Biochemist: What is the target, and where does the binder sit?

Structural biologist: It is a Bet v I/major latex protein domain-containing protein from the Phaseoleae legumes. The site spans a strand, a neighbouring helix and nearby loops. All structures here are computed, as is every judgment that binding rises, falls or holds.

Biochemist: The target sequence is: MVAFFPISHTSCLFHTLLSSWFIIMSLAGKISTEIRVHATAAKWFNLFATQLHDVQNLTDRVHGTKLHHGHDWHHNESIKHWTSTIDGKVTTYHESIESIDEANKKITYKVFGEEFDHKFKVLKVIFQAIHKDEGGSIIKWIIEYETTSEEVDPPFGFLEYVHNGSRDVDANLLKA

The starting 64-residue minibinder is: SGWRLDESPGDPDDNTILIVPRDPNYDDDDADDDDDDPNYVKFKVEFDPSEREEMRRRILRYIQ

The two are predicted to dock like this:
Amino acid sequence: MVAFFPISHTSCLFHTLLSSWFIIMSLAGKISTEIRVHATAAKWFNLFATQLHDVQNLTDRVHGTKLHHGHDWHHNESIKHWTSTIDGKVTTYHESIESIDEANKKITYKVFGEEFDHKFKVLKVIFQAIHKDEGGSIIKWIIEYETTSEEVDPPFGFLEYVHNGSRDVDANLLKA
Amino acid sequence: SGWRLDESPGDPDDNTILIVPRDPNYDDDDADDDDDDPNYVKFKVEFDPSEREEMRRRILRYIQ
């Protein structure tokens, strides 16, 4: 039984309840990370644009990835399934490519499925590799998101996951 | 945790908060502009300025 409001004045109760229930955070937001890395922007972009399946061999944070739907890892209709450690927990998710911008070495992914569908209406993950004349490159990850409710935090865990994964990948790309 | 807020005393953007490594050796004067630094790293959280206090609290809860 929901607690009955004993207040005799309906207008007073109405204003109190509305004030309490209209304190909301925006559901949409944007978080990002930038990382100086040693491999070149071209090498980084080539990995994600043409050799995405190799990422599982370049970081222990990714336990496996497989083509869930479609025939080509780099086609926008293909759905990839990932098993990774995120926030200390073995987590699964789906990913598909929304767009590839070769000129800017930028790839936009959609992340969805499993527990992420309960937290996010939109989870867009943007990779960009930025050339540095001095050597190496800057890797930028941007997450644009919309949560299912104001109580859901921004996807800090996913951002840290791609950040730490990128450091692992860079170290292993240099060994080749 | 290995992260802290970068609450520089300058005139920060009202709609962002920066997160940097807690490492004492990371905090040299040119870290936030210097993409030449081999340890260059930062996280950026963007939000509506009216939400700054709540966002700060959520970030601190995550990184502590």

Each step edits the working design, the best so far. How do G2E, T16L and V41P alter the interaction?

Structural biologist: They leave it about the same in the prediction, so they are not kept. Binder V41 rests against target I35 and H163, whereas proline only grazes H163. E2 brings a like charge near target E160, and position 16 makes no steady contact either way. These small liabilities seem tolerated together.

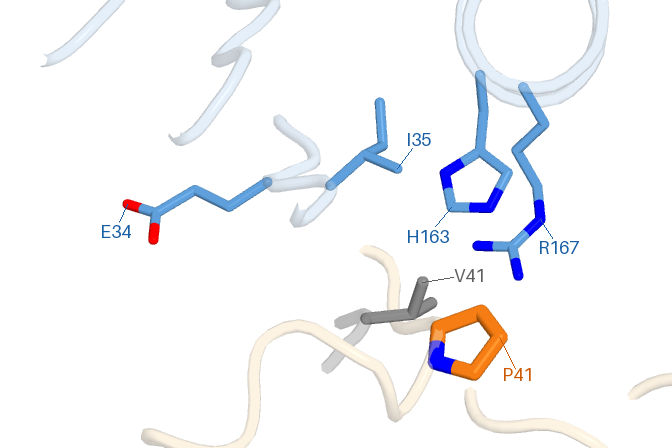
V41P near target I35 and H163, with the old side chain gray, the new one orange and target residues blue. In every panel, a dashed line is a polar contact in that particular model; the text follows the consensus of the predictions, so the two can differ.

Biochemist: Is the variant with F43Y and E46D a stronger binder?

Structural biologist: No, it is predicted to be weaker. Binder F43, on the third strand, nestles against target T33, L159, E160 and H163; tyrosine keeps only T33 and L159. D46 gains a salt bridge to target K30, so I suspect the added hydroxyl fits poorly.

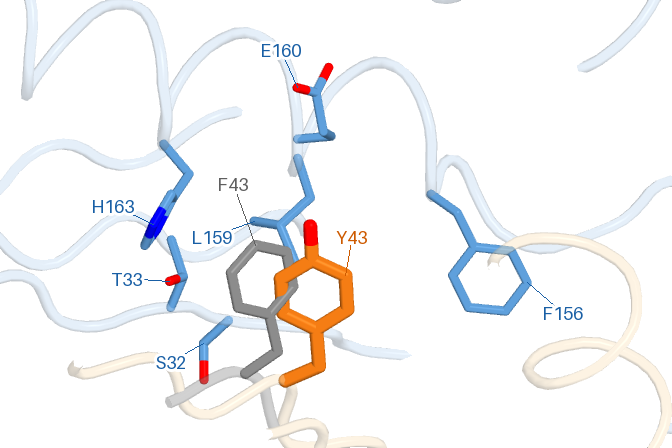
F43Y with target T33, L159, E160 and H163.

Biochemist: True or false: D36E with E54Q strengthens binding.

Structural biologist: False; predicted binding weakens. Binder loop residue D36 forms a salt bridge with target R36, which the longer glutamate loses. Q54 preserves the helix's contact with target M25, making the loop edit the likelier cause.

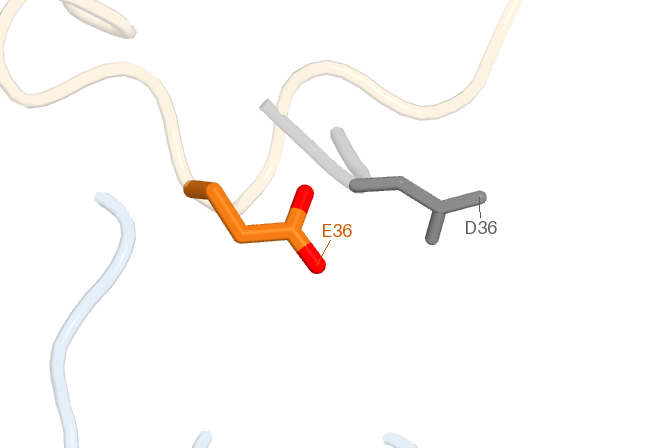
D36E, with the old binder laid onto the new pose and no target residue close enough to draw.

Biochemist: What do P38F, K44L and I59L do to the interaction?

Structural biologist: They diminish it in the model. Binder F38 meets target R36, V37 and H38, where proline only brushed R36, but nearby binder D35 loses its bonds to target R36 and K132. L44 keeps the backbone pairing with target S32, and L59 still touches target F156. Extra loop contact is evidently not enough.

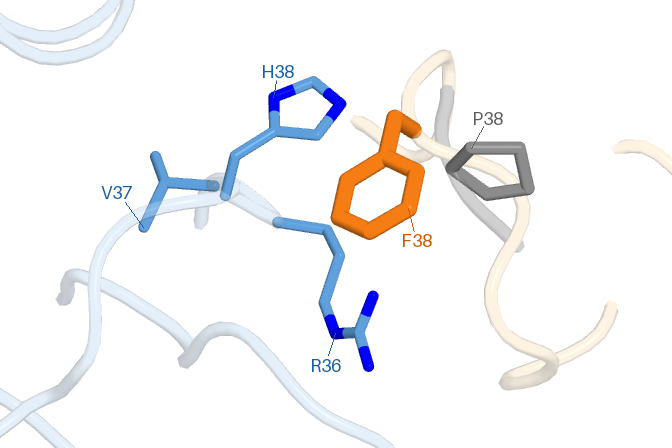
P38F with target R36, V37 and H38.

Biochemist: Do E51H and R58Y make a stronger binder?

Structural biologist: No, a far weaker one by prediction, with no reliable placement. Both sit on the binder's helix. E51 hydrogen-bonds to the backbone of target S26, while R58 bonds to the backbone of target E150 and V152 and pairs with D153. Rings may be unable to reproduce that polar network.

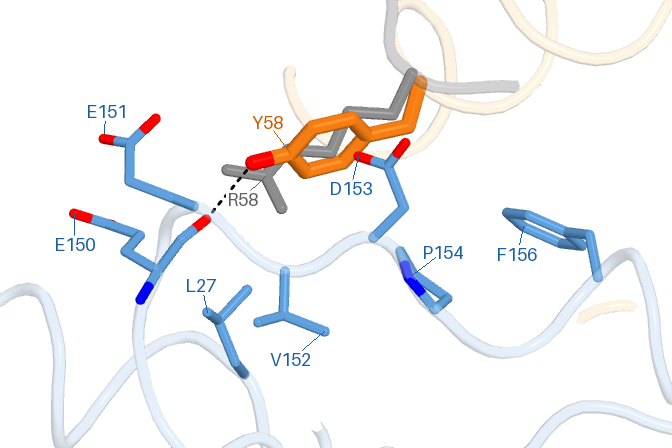
R58Y with target E150, V152, D153 and P154.

Biochemist: True or false: W3Y with F43Q improves binding.

Structural biologist: False; computed binding falls sharply. Binder W3 hydrogen-bonds to target E160 and leans on H163, but tyrosine hardly reaches that helix. Q43 only skims target T33, L159 and H163, probably because a flexible amide cannot cover them as a phenyl ring does. Either loss could matter.

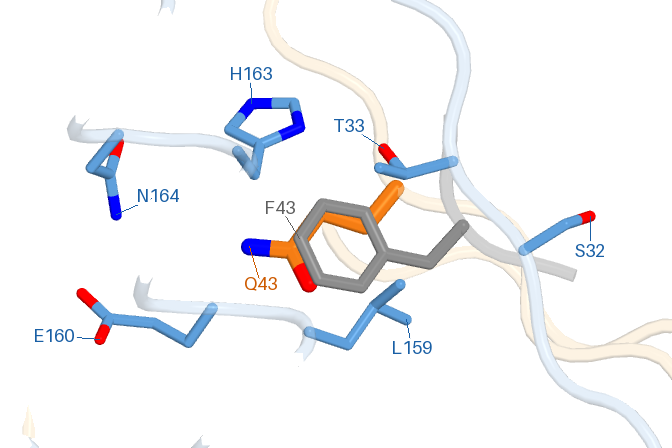
F43Q with target T33, L159, E160 and H163.

Biochemist: How do E51Y and R58V change the interaction?

Structural biologist: It is greatly diminished in the prediction. Binder Y51 touches target S26 without the hydrogen bond. V58 loses arginine's polar bonds and only grazes target D153, P154 and F156, while binder W3 loses its contacts too. This pose seems to depend on E51, R58 or both.

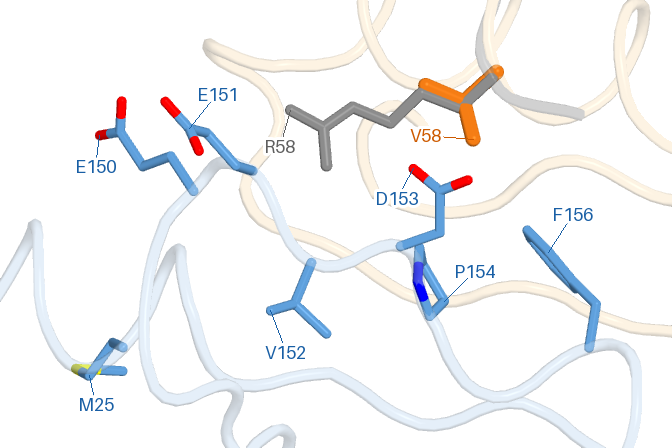
R58V with target E150, D153, P154 and F156.

Biochemist: Is the V45Y and Y62L variant stronger?

Structural biologist: No, it is predicted to be much weaker, and its placement is uncertain. Binder V45 fits against target I31 and F156, where tyrosine may be too bulky. Binder Y62 lies on target F156 and G157 and hydrogen-bonds to D87 and E160, bonds that a leucine side chain cannot make.

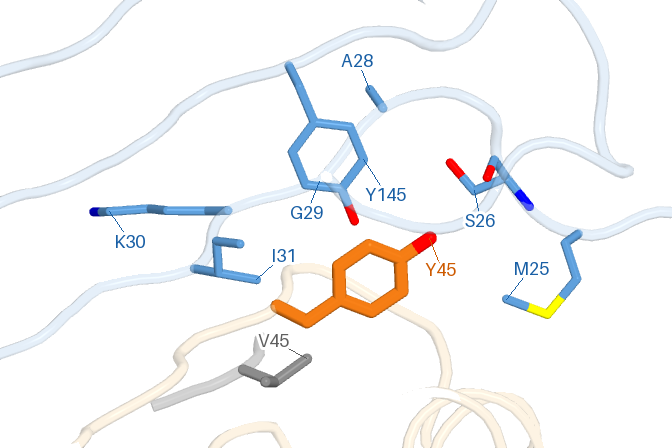
V45Y laid onto the earlier design's pose, near target G29, K30 and I31.

Biochemist: True or false: Y40F with K44D strengthens binding.

Structural biologist: False; modelled binding weakens. Without its hydroxyl, binder residue 40 loses the hydrogen bond to target E34, along with side-chain contact with R36 and I138. D44 retains the backbone pairing with target S32 but reverses a charge, which may also cost something.

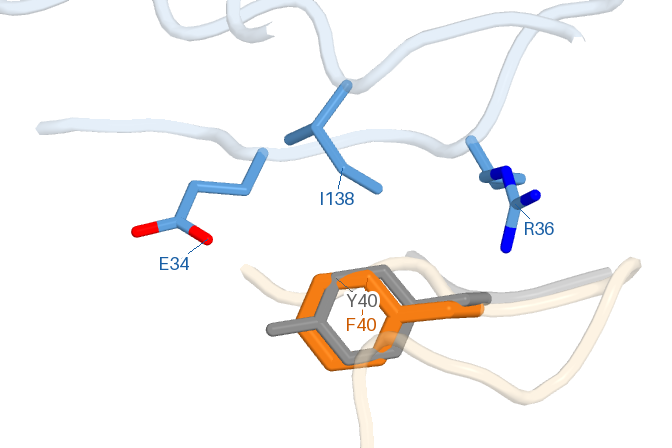
Y40F with target E34, R36 and I138.

Biochemist: How do D6K and K42R affect the interaction?

Structural biologist: They enhance it in the prediction, and both enter the working design. Binder position 6 has no steady target contact before or after, and R42 keeps lysine's backbone bonds to target T33 and E34. Elsewhere, binder D36 gains a backbone hydrogen bond to target R36, and binder Y62 settles against target D87. The edited residues' own contacts don't explain the gain.

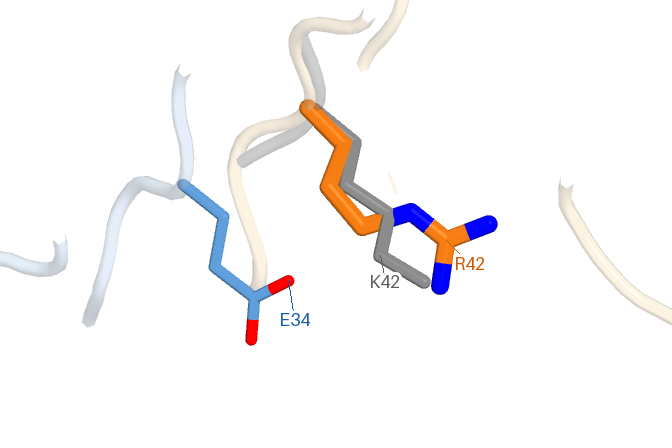
K42R beside target E34.

Biochemist: Do T16F, D27P and E54A give a stronger binder?

Structural biologist: Yes, stronger as modelled, and all three carry forward. Binder positions 16 and 27 stay off the target, while A54 largely gives up glutamate's contact with target M25. The pose shifts: binder W3 and L18 now meet target F156, and binder D35 and D36 lose bonds to target R36. Covering the nonpolar F156 ring may be the benefit, though no single edit can be credited.

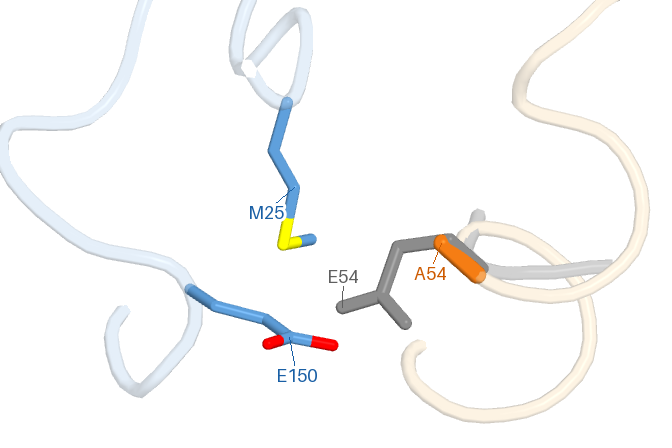
E54A near target M25 and E150, with the old binder laid onto the new pose.

Biochemist: True or false: D14A with R58V strengthens binding.

Structural biologist: True, predicted binding improves, and both are kept. In the shifted pose, binder R58 hydrogen-bonds to target T147 and V152 but has no salt bridge to D153. Valine instead sits against nonpolar target L27 and P154, and binder M55 also reaches L27. The new setting may explain why R58V fares differently than it did alongside E51Y, although A14, away from the interface, could contribute.

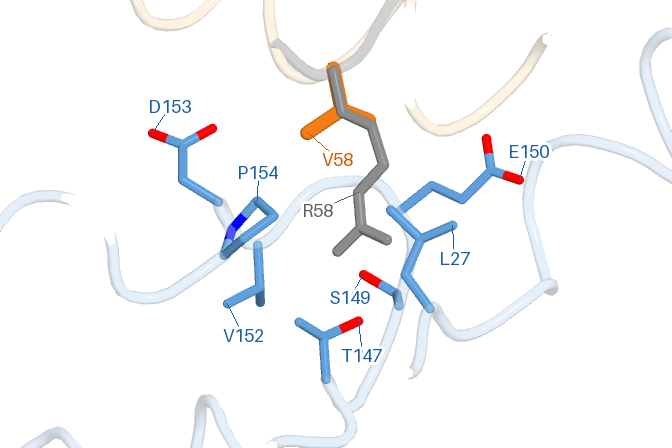
R58V with target L27, T147, V152 and P154.

Biochemist: What do F43W and K44R do to the interaction?

Structural biologist: They greatly diminish it in the model. Binder W43 adds hydrogen bonds to target T33 and H163 and reaches F156, while R44 keeps the pairing with target S32. But the pose moves, and binder W3 and L18 leave F156. The larger ring may disrupt their fit.

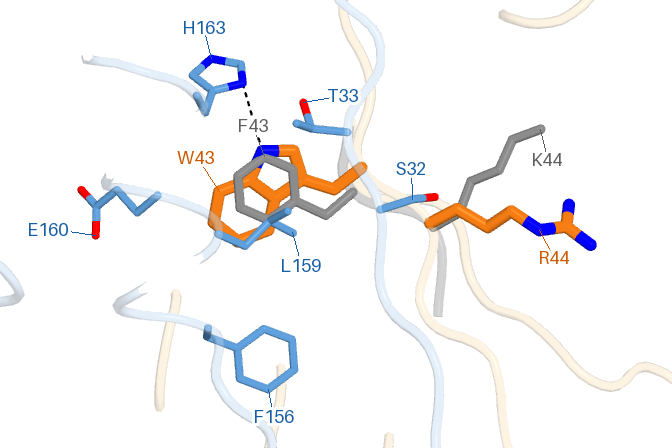
F43W and K44R with target S32, T33, F156 and H163.

Biochemist: Is the R57M and Y62I variant a stronger binder?

Structural biologist: No, it is expected to be weaker. Binder M57 loses arginine's salt bridge to target E150. I62 still touches target D153 and F156 but lacks tyrosine's hydrogen bonds to D87 and the G157 backbone. Nonpolar contact alone seems a poor substitute on this acidic surface.

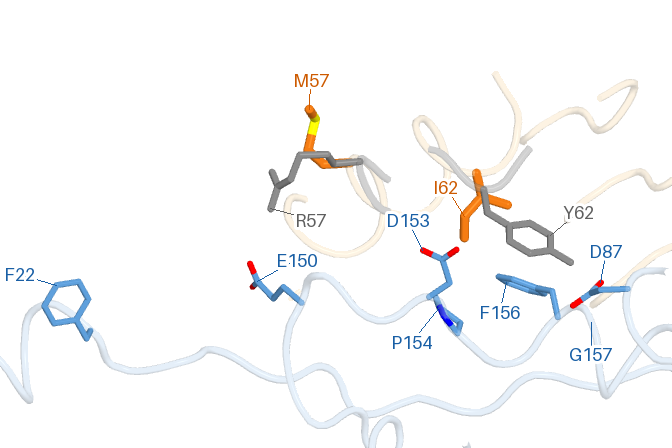
Y62I and R57M with target D87, E150, D153 and F156.

Biochemist: True or false: K44R with R57I improves binding.

Structural biologist: False; predicted binding drops steeply, and no dependable pose emerges. Isoleucine cannot form binder R57's salt bridge to target E150. Binder K44 pairs with target S32 through its backbone, so contacts offer no reason against arginine, yet both variants carrying it fare very poorly.

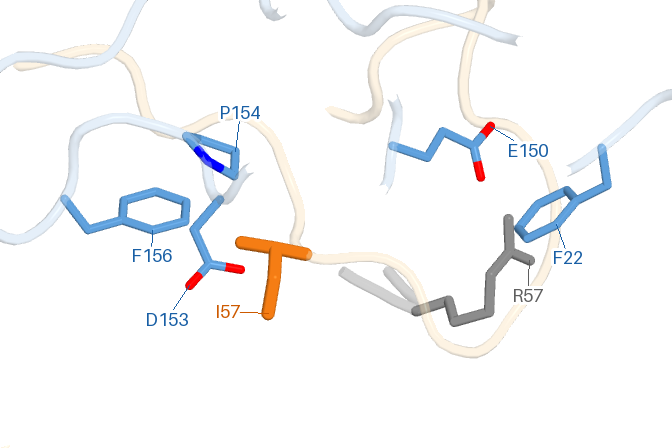
R57I laid onto the earlier design's pose, near target E150 and D153.

Biochemist: How do L18A and F47S alter the interaction?

Structural biologist: It is much diminished in the prediction. On the binder's second strand, alanine loses leucine's contact with target F156, while S47 loses a faint touch on target A28. The pose shifts, and binder W3 leaves F156 too, again suggesting that covering this ring matters.

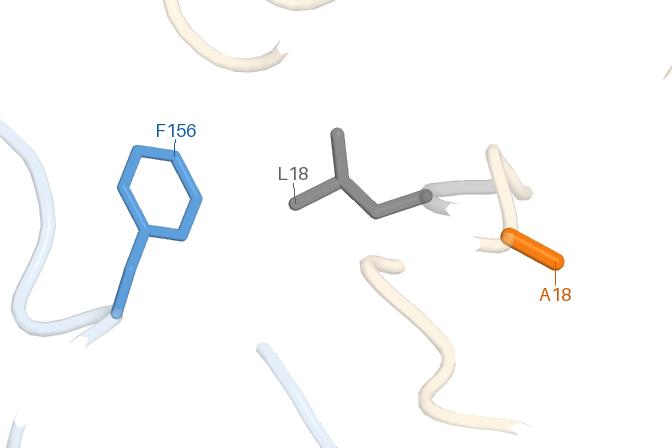
L18A with target F156.

Biochemist: Which design is best overall?

Structural biologist: The one carrying D6K, D14A, T16F, D27P, K42R, E54A and R58V. It is predicted to bind far better than the start, with a confidently modelled interface.

Its sequence is: SGWRLKESPGDPDANFILIVPRDPNYPDDDADDDDDDPNYVRFKVEFDPSEREAMRRVILRYIQ

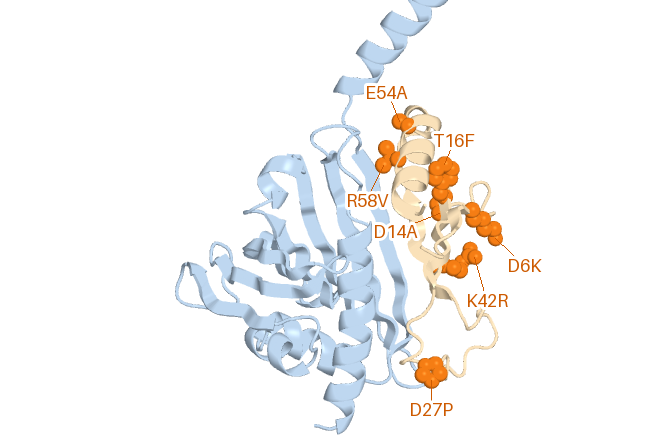
The final complex, with the target pale blue, the binder pale orange and side chains that differ from the start as orange spheres.

Biochemist: So what does this target want from a binder?

Structural biologist: The predictions favor a strand pairing with target K30 and S32 through the backbone of binder E46 and K44, with phenylalanine at 43 and compact valine at 45. They favor surrounding target F156 with binder W3, L18, I59 and Y62, whose hydroxyl can also bond to target D87. Binder R57 and R61 complement acidic target E150 and D153, and in the final pose a small nonpolar residue at 58 suits target L27 and P154.

They disfavor larger or more polar residues at binder position 43, trimming L18, removing the polar groups of R57 and Y62, and replacing K44. Because edits always come in groups, each of these preferences remains an inference.